Swaps in a minibinder against Terminase

Target, Terminase: MTKSKYKNLILEQLLALKIYESSYDHVIESLAAILEQRDKTFREFKKSGGKSVIEYTNKGGSTNMTKNPLLGMWDELNKTALAYWRELGLTPSSYKKITGEGAKKEIKKKGLAAALAEIER

Starting binder: SRNYSALILQMPDVDALIEFVREVARRDREVARQILATVEKLGPDINGADPEEYEELIAALRRIT

This is the structural model for those sequences.
Amino acid sequence: MTKSKYKNLILEQLLALKIYESSYDHVIESLAAILEQRDKTFREFKKSGGKSVIEYTNKGGSTNMTKNPLLGMWDELNKTALAYWRELGLTPSSYKKITGEGAKKEIKKKGLAAALAEIER
Amino acid sequence: SRNYSALILQMPDVDALIEFVREVARRDREVARQILATVEKLGPDINGADPEEYEELIAALRRIT
């Protein structure tokens, strides 16, 4: 999915929820770019064999097991994307911040479906 | 219909999305059906999925809903 398609989907969601403001345009652009890169990184990870741990031989000839750099990049991109999703108010956690700590506790008990239904209001 | 694109797009991969929808369906199957409809509308390149992963996703969501 392209950055442009992600941008349009995010904008449509914000407009549908009536929470869009032009002050968020830079966040929308950044999130769309991150999601495009997340998907590219995940595809590259799968093309490379999809292994979370790979062999690395140092200059001294010793072979060690190390975390796949593509998985690390993908994980970082997911974490960064979640921060931008929160900035836009499009996660269940953002709902908790708006309504206080009681909503946090309630979301854990009810699950994501109930929290998301409340966000769509 | 409601738009669940944001929730779908923030799932890291197909397996996470399947587990999410399974939990949703346990509490409200109609919402799970609406999520499936949104996944079908978004198309097969969702969240970096390949064609096999997308087919597995659709099959899993249909079994859940």

All structures and binding outcomes here are computed predictions rather than measurements.

Step 1. What does A6T/N47G do, when binder A6 in helix 1 nestles against target Q13, W85 and L90, and binder loop residue N47 hydrogen-bonds to target R38? Result: It scores far below the starting design, with no reliable binding mode. Branched threonine may crowd a tight site, or glycine may loosen the loop.

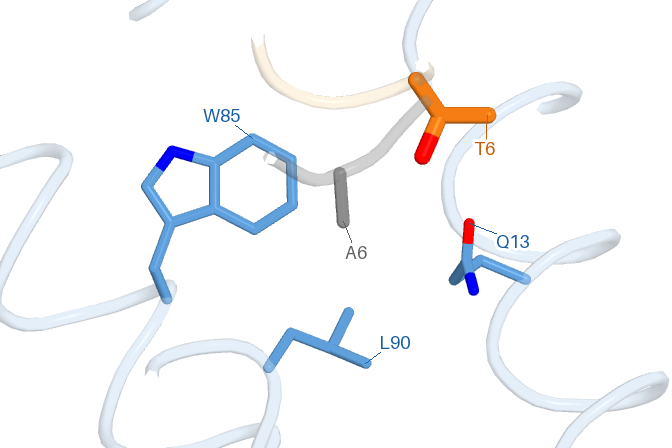
A6T overlaid on the earlier pose near target Q13, W85 and L90, with the old side chain gray, the new one orange and target residues blue. Here and below, any dashes link polar atoms that lie close in one sampled model; the text goes by what most predictions agree on, which may be fewer bonds.

Step 2. Binder F20 in helix 2 rests on target L116, while loop residues I46 and N47 graze target M1 and bond to target R38, respectively. How does F20M/I46F/N47A fare? Result: It scores far below the incumbent and cannot be placed with confidence. Remodelling adjacent loop positions may distort that edge of the interface.

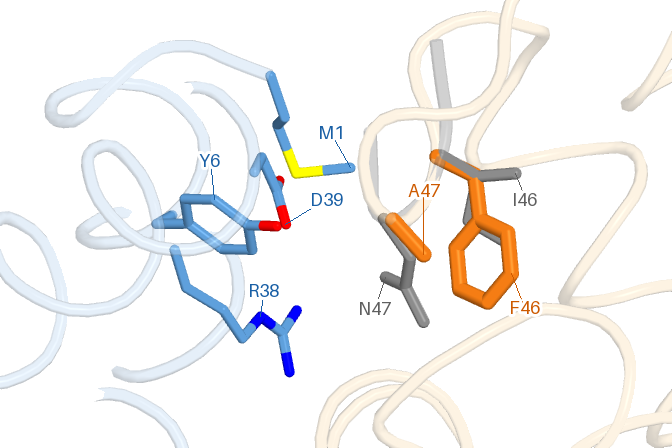
N47A and I46F with target M1, Y6, R38 and D39.

Step 3. What follows from Q10D/E53I, given that binder Q10 lies against target W85 and hydrogen-bonds to the target's L90 backbone, while binder E53 forms a salt bridge with target K46? Result: The pair scores far below the incumbent, leaving the complex uncertain. Aspartate lacks glutamine's reach and hydrogen-bond donor, and isoleucine cannot pair with lysine, so either could be responsible.

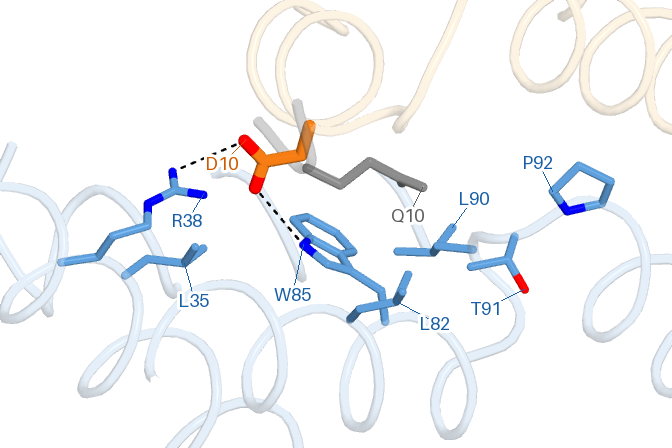
Q10D among target R38, W85, L90 and T91.

Step 4. Binder R2 touches target E120, binder L9 sits among target M1, Y6, L9 and W85, and binder L42 also meets target L9. What about R2H/L9F/L42M? Result: This scores far below the incumbent, with no dependable pose. A rigid phenylalanine ring may not fit the hydrophobic pocket that leucine fills.

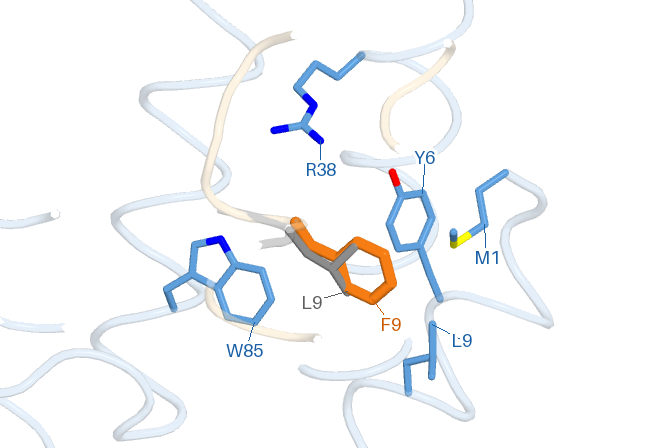
Binder L9F with target M1, Y6, L9 and W85.

Step 5. How does R2E/E53M compare, changing the binder's charges beside target E120 and K46? Result: It scores far below the incumbent, and no clear docking emerges. Methionine gives up the salt bridge from helix 4, and the new glutamate may repel target E120.

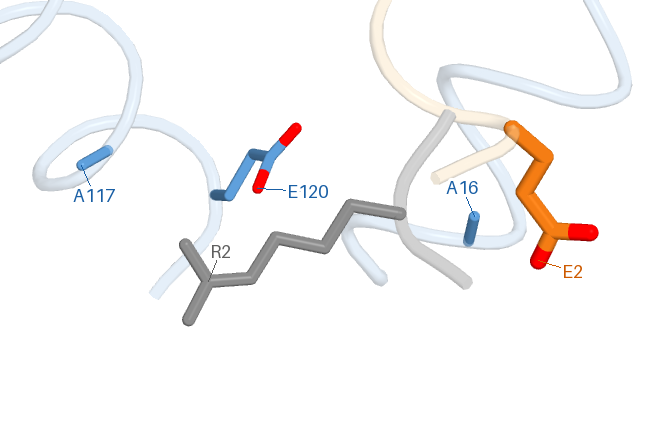
R2E overlaid on the earlier pose near target A16, A117 and E120.

Step 6. Binder S5 in helix 1 brushes target L9 and Q13, binder R27 in helix 2 grazes target K109, and binder Y54 has no lasting target contact. What does S5V/R27E/Y54F bring? Result: It scores above the incumbent and replaces it. Binder V5 packs against target L9, while binder E27 meets target G111 and hydrogen-bonds to the backbone of L112 and A113. Binder V24 gains contact with target L112, and binder F54 stays off the interface.

Added hydrophobic packing and a carboxylate suited to backbone amides may explain the gain, though no swap is isolated. It comes despite the loss of hydrogen bonds from binder N3 and N47 and of the salt bridge from binder D50.

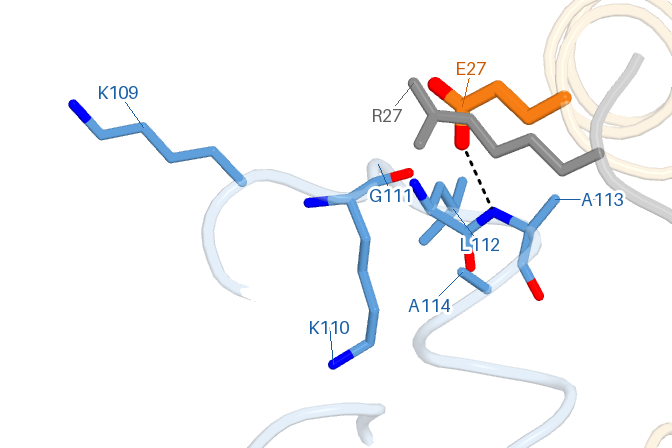
R27E beside target K109 through A114.

Step 7. In the loop after helix 1, binder P12 touches target W74 and binder D13 touches target F42 and W74. Binder D28 skims target A113. How does P12W/D13Y/D28V do? Result: It scores far below the new incumbent, without a trustworthy pose. Large rings may overcrowd this aromatic patch, and removing proline may relax the loop.

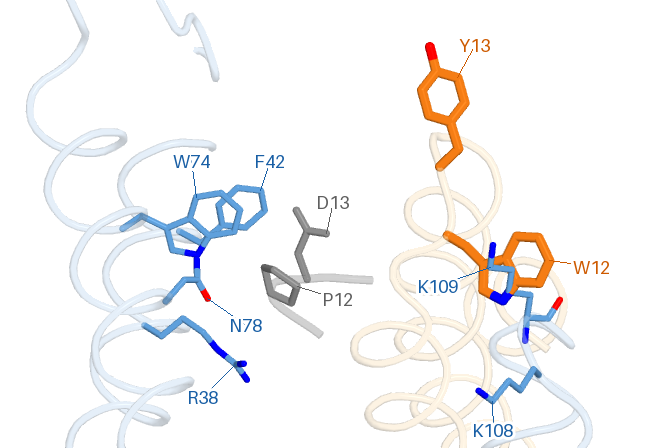
D13Y and P12W overlaid on the earlier pose near target F42, W74 and N78.

Step 8. What happens with L7W/Q34M/E53L, where binder L7 lies on target P92 and L116, binder Q34 has no stable partner, and binder E53 pairs with target K46? Result: The variant scores far below the incumbent, its placement unresolved. Tryptophan's bulk and the missing salt bridge are both plausible causes.

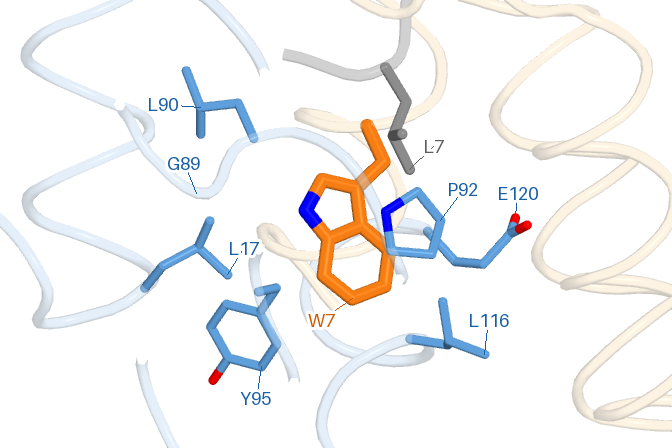
L7W with target L90, P92, Y95 and L116.

Step 9. Binder P12 and D13 cover the target's F42 and W74 patch, and binder V24 contacts target L112. Where does P12D/D13Y/V24S land? Result: It scores far below the incumbent and yields no convincing complex. Polar replacements for proline and valine may forfeit hydrophobic packing, and tyrosine may be too large.

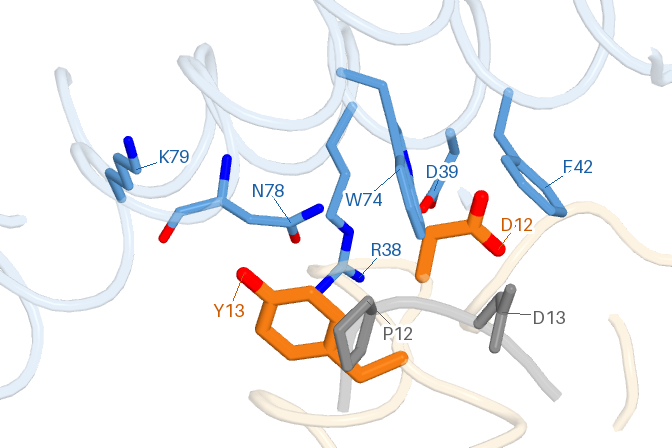
D13Y and P12D overlaid on the earlier pose near target F42, W74 and N78.

Step 10. What of D13N/A16D/N47F, with binder D13 on target F42 and W74, binder A16 lacking steady contact, and binder N47 now only brushing target M1, Y6, R38 and D39? Result: It scores far below the incumbent, with no reliable pose. Phenylalanine may disrupt its loop, or the added charge may disturb helix 2.

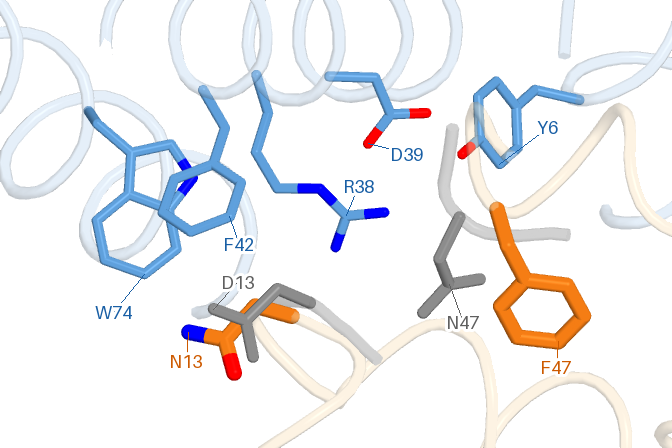
D13N and N47F overlaid on the earlier pose near target Y6, R38, F42 and W74.

Step 11. How does D13N/F20W fare, when binder D13 rests on target F42 and W74 and binder F20 on target L112 and L116? Result: It scores above the incumbent and is carried forward. The pose shifts, and binder N13 keeps both aromatic partners, but binder W20 has no steady contact and binder V24 leaves target L112. A neutral amide may suit the aromatic patch better than a charge, though the contacts do not clearly explain the gain. D13N alone probably did not cause the drop in step 10.

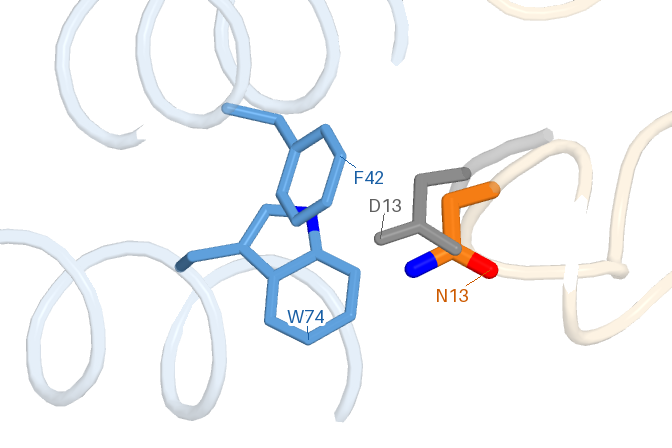
D13N with target F42 and W74.

Step 12. Binder N3 grazes target Q13, binder Q10 contacts target W85, T91 and the L90 backbone, and binder W20 has no regular partner. What does N3W/Q10Y/W20I do? Result: It scores below the incumbent. In a shifted pose, binder W3 spreads over a surface including target L17, P92 and Y95, binder Y10 still bonds to target L90, and binder I20 reaches target A115 and E118. Binder V5 and A6 lose their backbone bonds to target Q13, which may cost more than the new packing returns.

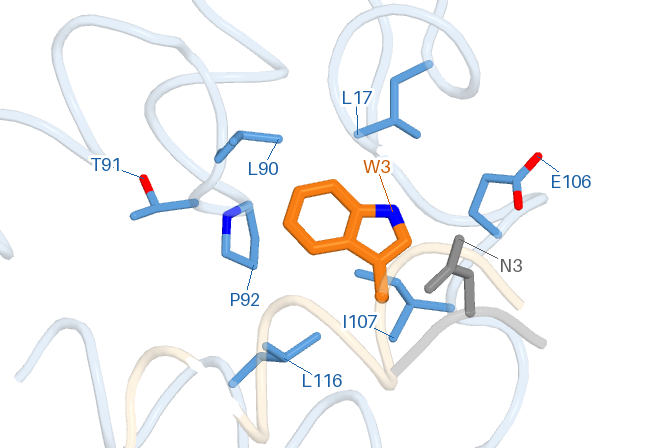
N3W near target L17, L90, P92 and I107, with the old binder overlaid on the new pose.

Step 13. Binder A6 and L9 flank target W85, and binder D45 touches target M1 and pairs with target K5. What comes of A6M/L9V/D45E? Result: It scores far below the incumbent, and its docking is uncertain. Methionine may overfill alanine's niche while valine underfills leucine's. Glutamate keeps the charge but alters its reach.

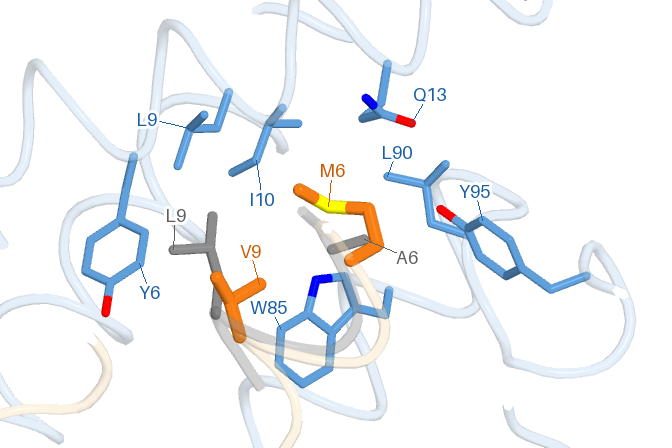
A6M and L9V with target Y6, L9, Q13, W85 and L90.

Step 14. How does Q10M/M11P/N13S compare, given that binder Q10 bonds to target L90, the binder's M11 backbone bonds to target R38, and binder N13 spans target F42 and W74? Result: It scores far below the incumbent, and the pose moves. Binder M10 still packs against target W85 but loses the L90 hydrogen bond, binder P11 keeps the bond to target R38, and binder S13 loses target W74. The missing amides at positions 10 and 13 may account for the drop.

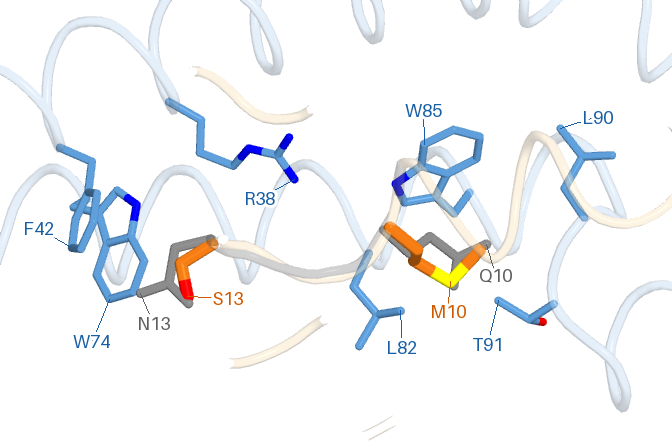
Q10M and N13S with target F42, W74, W85 and L90.

Step 15. What about N3Y/I46M/N47Q, at binder loop positions that only skim target Q13, M1 and the area around R38? Result: The trio scores far below the incumbent. Binder Y3 reaches target A16, while binder M46 and Q47 stay marginal. The shifted binder gains some contacts, but its V5, N13 and L42 lose links to target Q13, F42 and K5, respectively. Lightly engaged loops may therefore help set the whole pose.

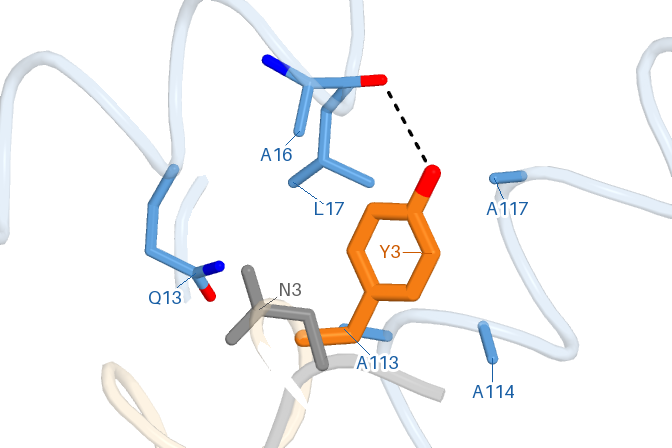
N3Y near target Q13, A16 and L17, with the old binder overlaid on the new pose.

Step 16. Binder V5 bonds through its backbone to target Q13, binder N13 lies on target F42 and W74, and binder Q34 in helix 3 has no lasting contact. How does V5T/N13S/Q34E do? Result: It scores below the incumbent, in an altered pose. Binder T5 keeps its bond and touches target L9, but binder S13 loses target W74 and binder P12 loses target N78. As in step 14, serine seems too short to span the aromatic patch.

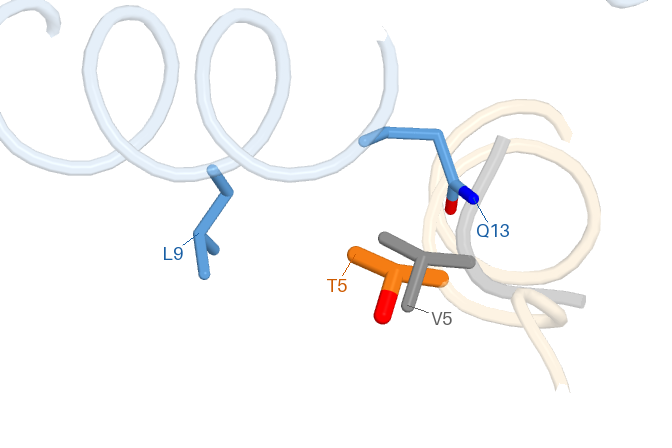
V5T with target L9 and Q13.

Step 17. What follows from L9I/Q10G, where binder L9 sits among target Y6, L9 and W85, and binder Q10 engages target W85, L90 and T91? Result: It scores far below the incumbent. The pose shifts and adds contacts with target M1 and L9. Binder I9 retains leucine's partners, but binder G10 merely grazes target R38 and W85. Losing glutamine's packing and hydrogen bond is the likelier cause, and glycine may also weaken helix 1.

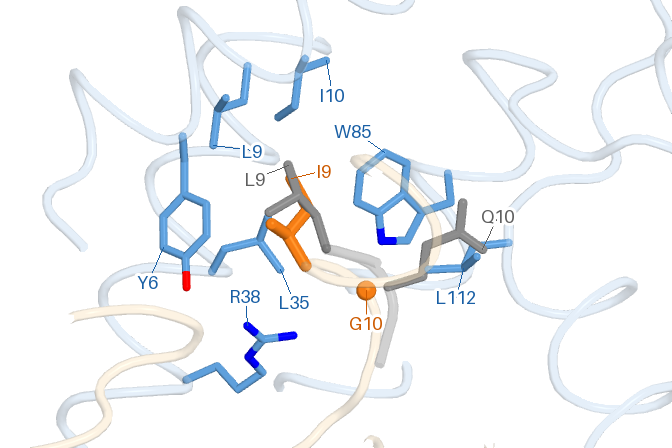
L9I and Q10G with target Y6, L9, R38 and W85.

The best design comes from step 11, carries S5V/D13N/F20W/R27E/Y54F, and scores far above the start, with a confidently predicted interface.

Final binder: SRNYVALILQMPNVDALIEWVREVAREDREVARQILATVEKLGPDINGADPEEFEELIAALRRIT

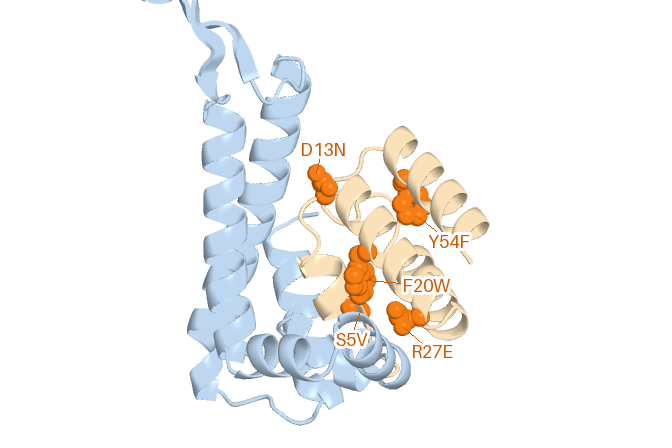
The final complex, with the target pale blue, the binder pale orange and the side chains that differ from the start as orange spheres.

What does this target want from a binder? The predictions favor a helix 1 seated against target Q13, W85 and L90, with a small alanine at binder position 6, leucines at 7 and 9, and a glutamine at 10 that can both pack and donate a hydrogen bond. Binder backbone bonds to target Q13 and R38 appear to hold it in place. In the next loop, they favor binder P12 and a medium-sized, neutral N13 over target F42 and W74. Around the rim, binder L42 covers target L9, and acidic binder D45 and E53 pair with target K5 and K46.

The predictions disfavor variants that add bulk at binder positions 3, 6, 7, 9 or 12, shorten N13 to serine, replace Q10 or N47, or remove the charge of E53. Every swap comes with others, so these preferences are inferences, and a larger contact surface alone does not ensure better predicted binding.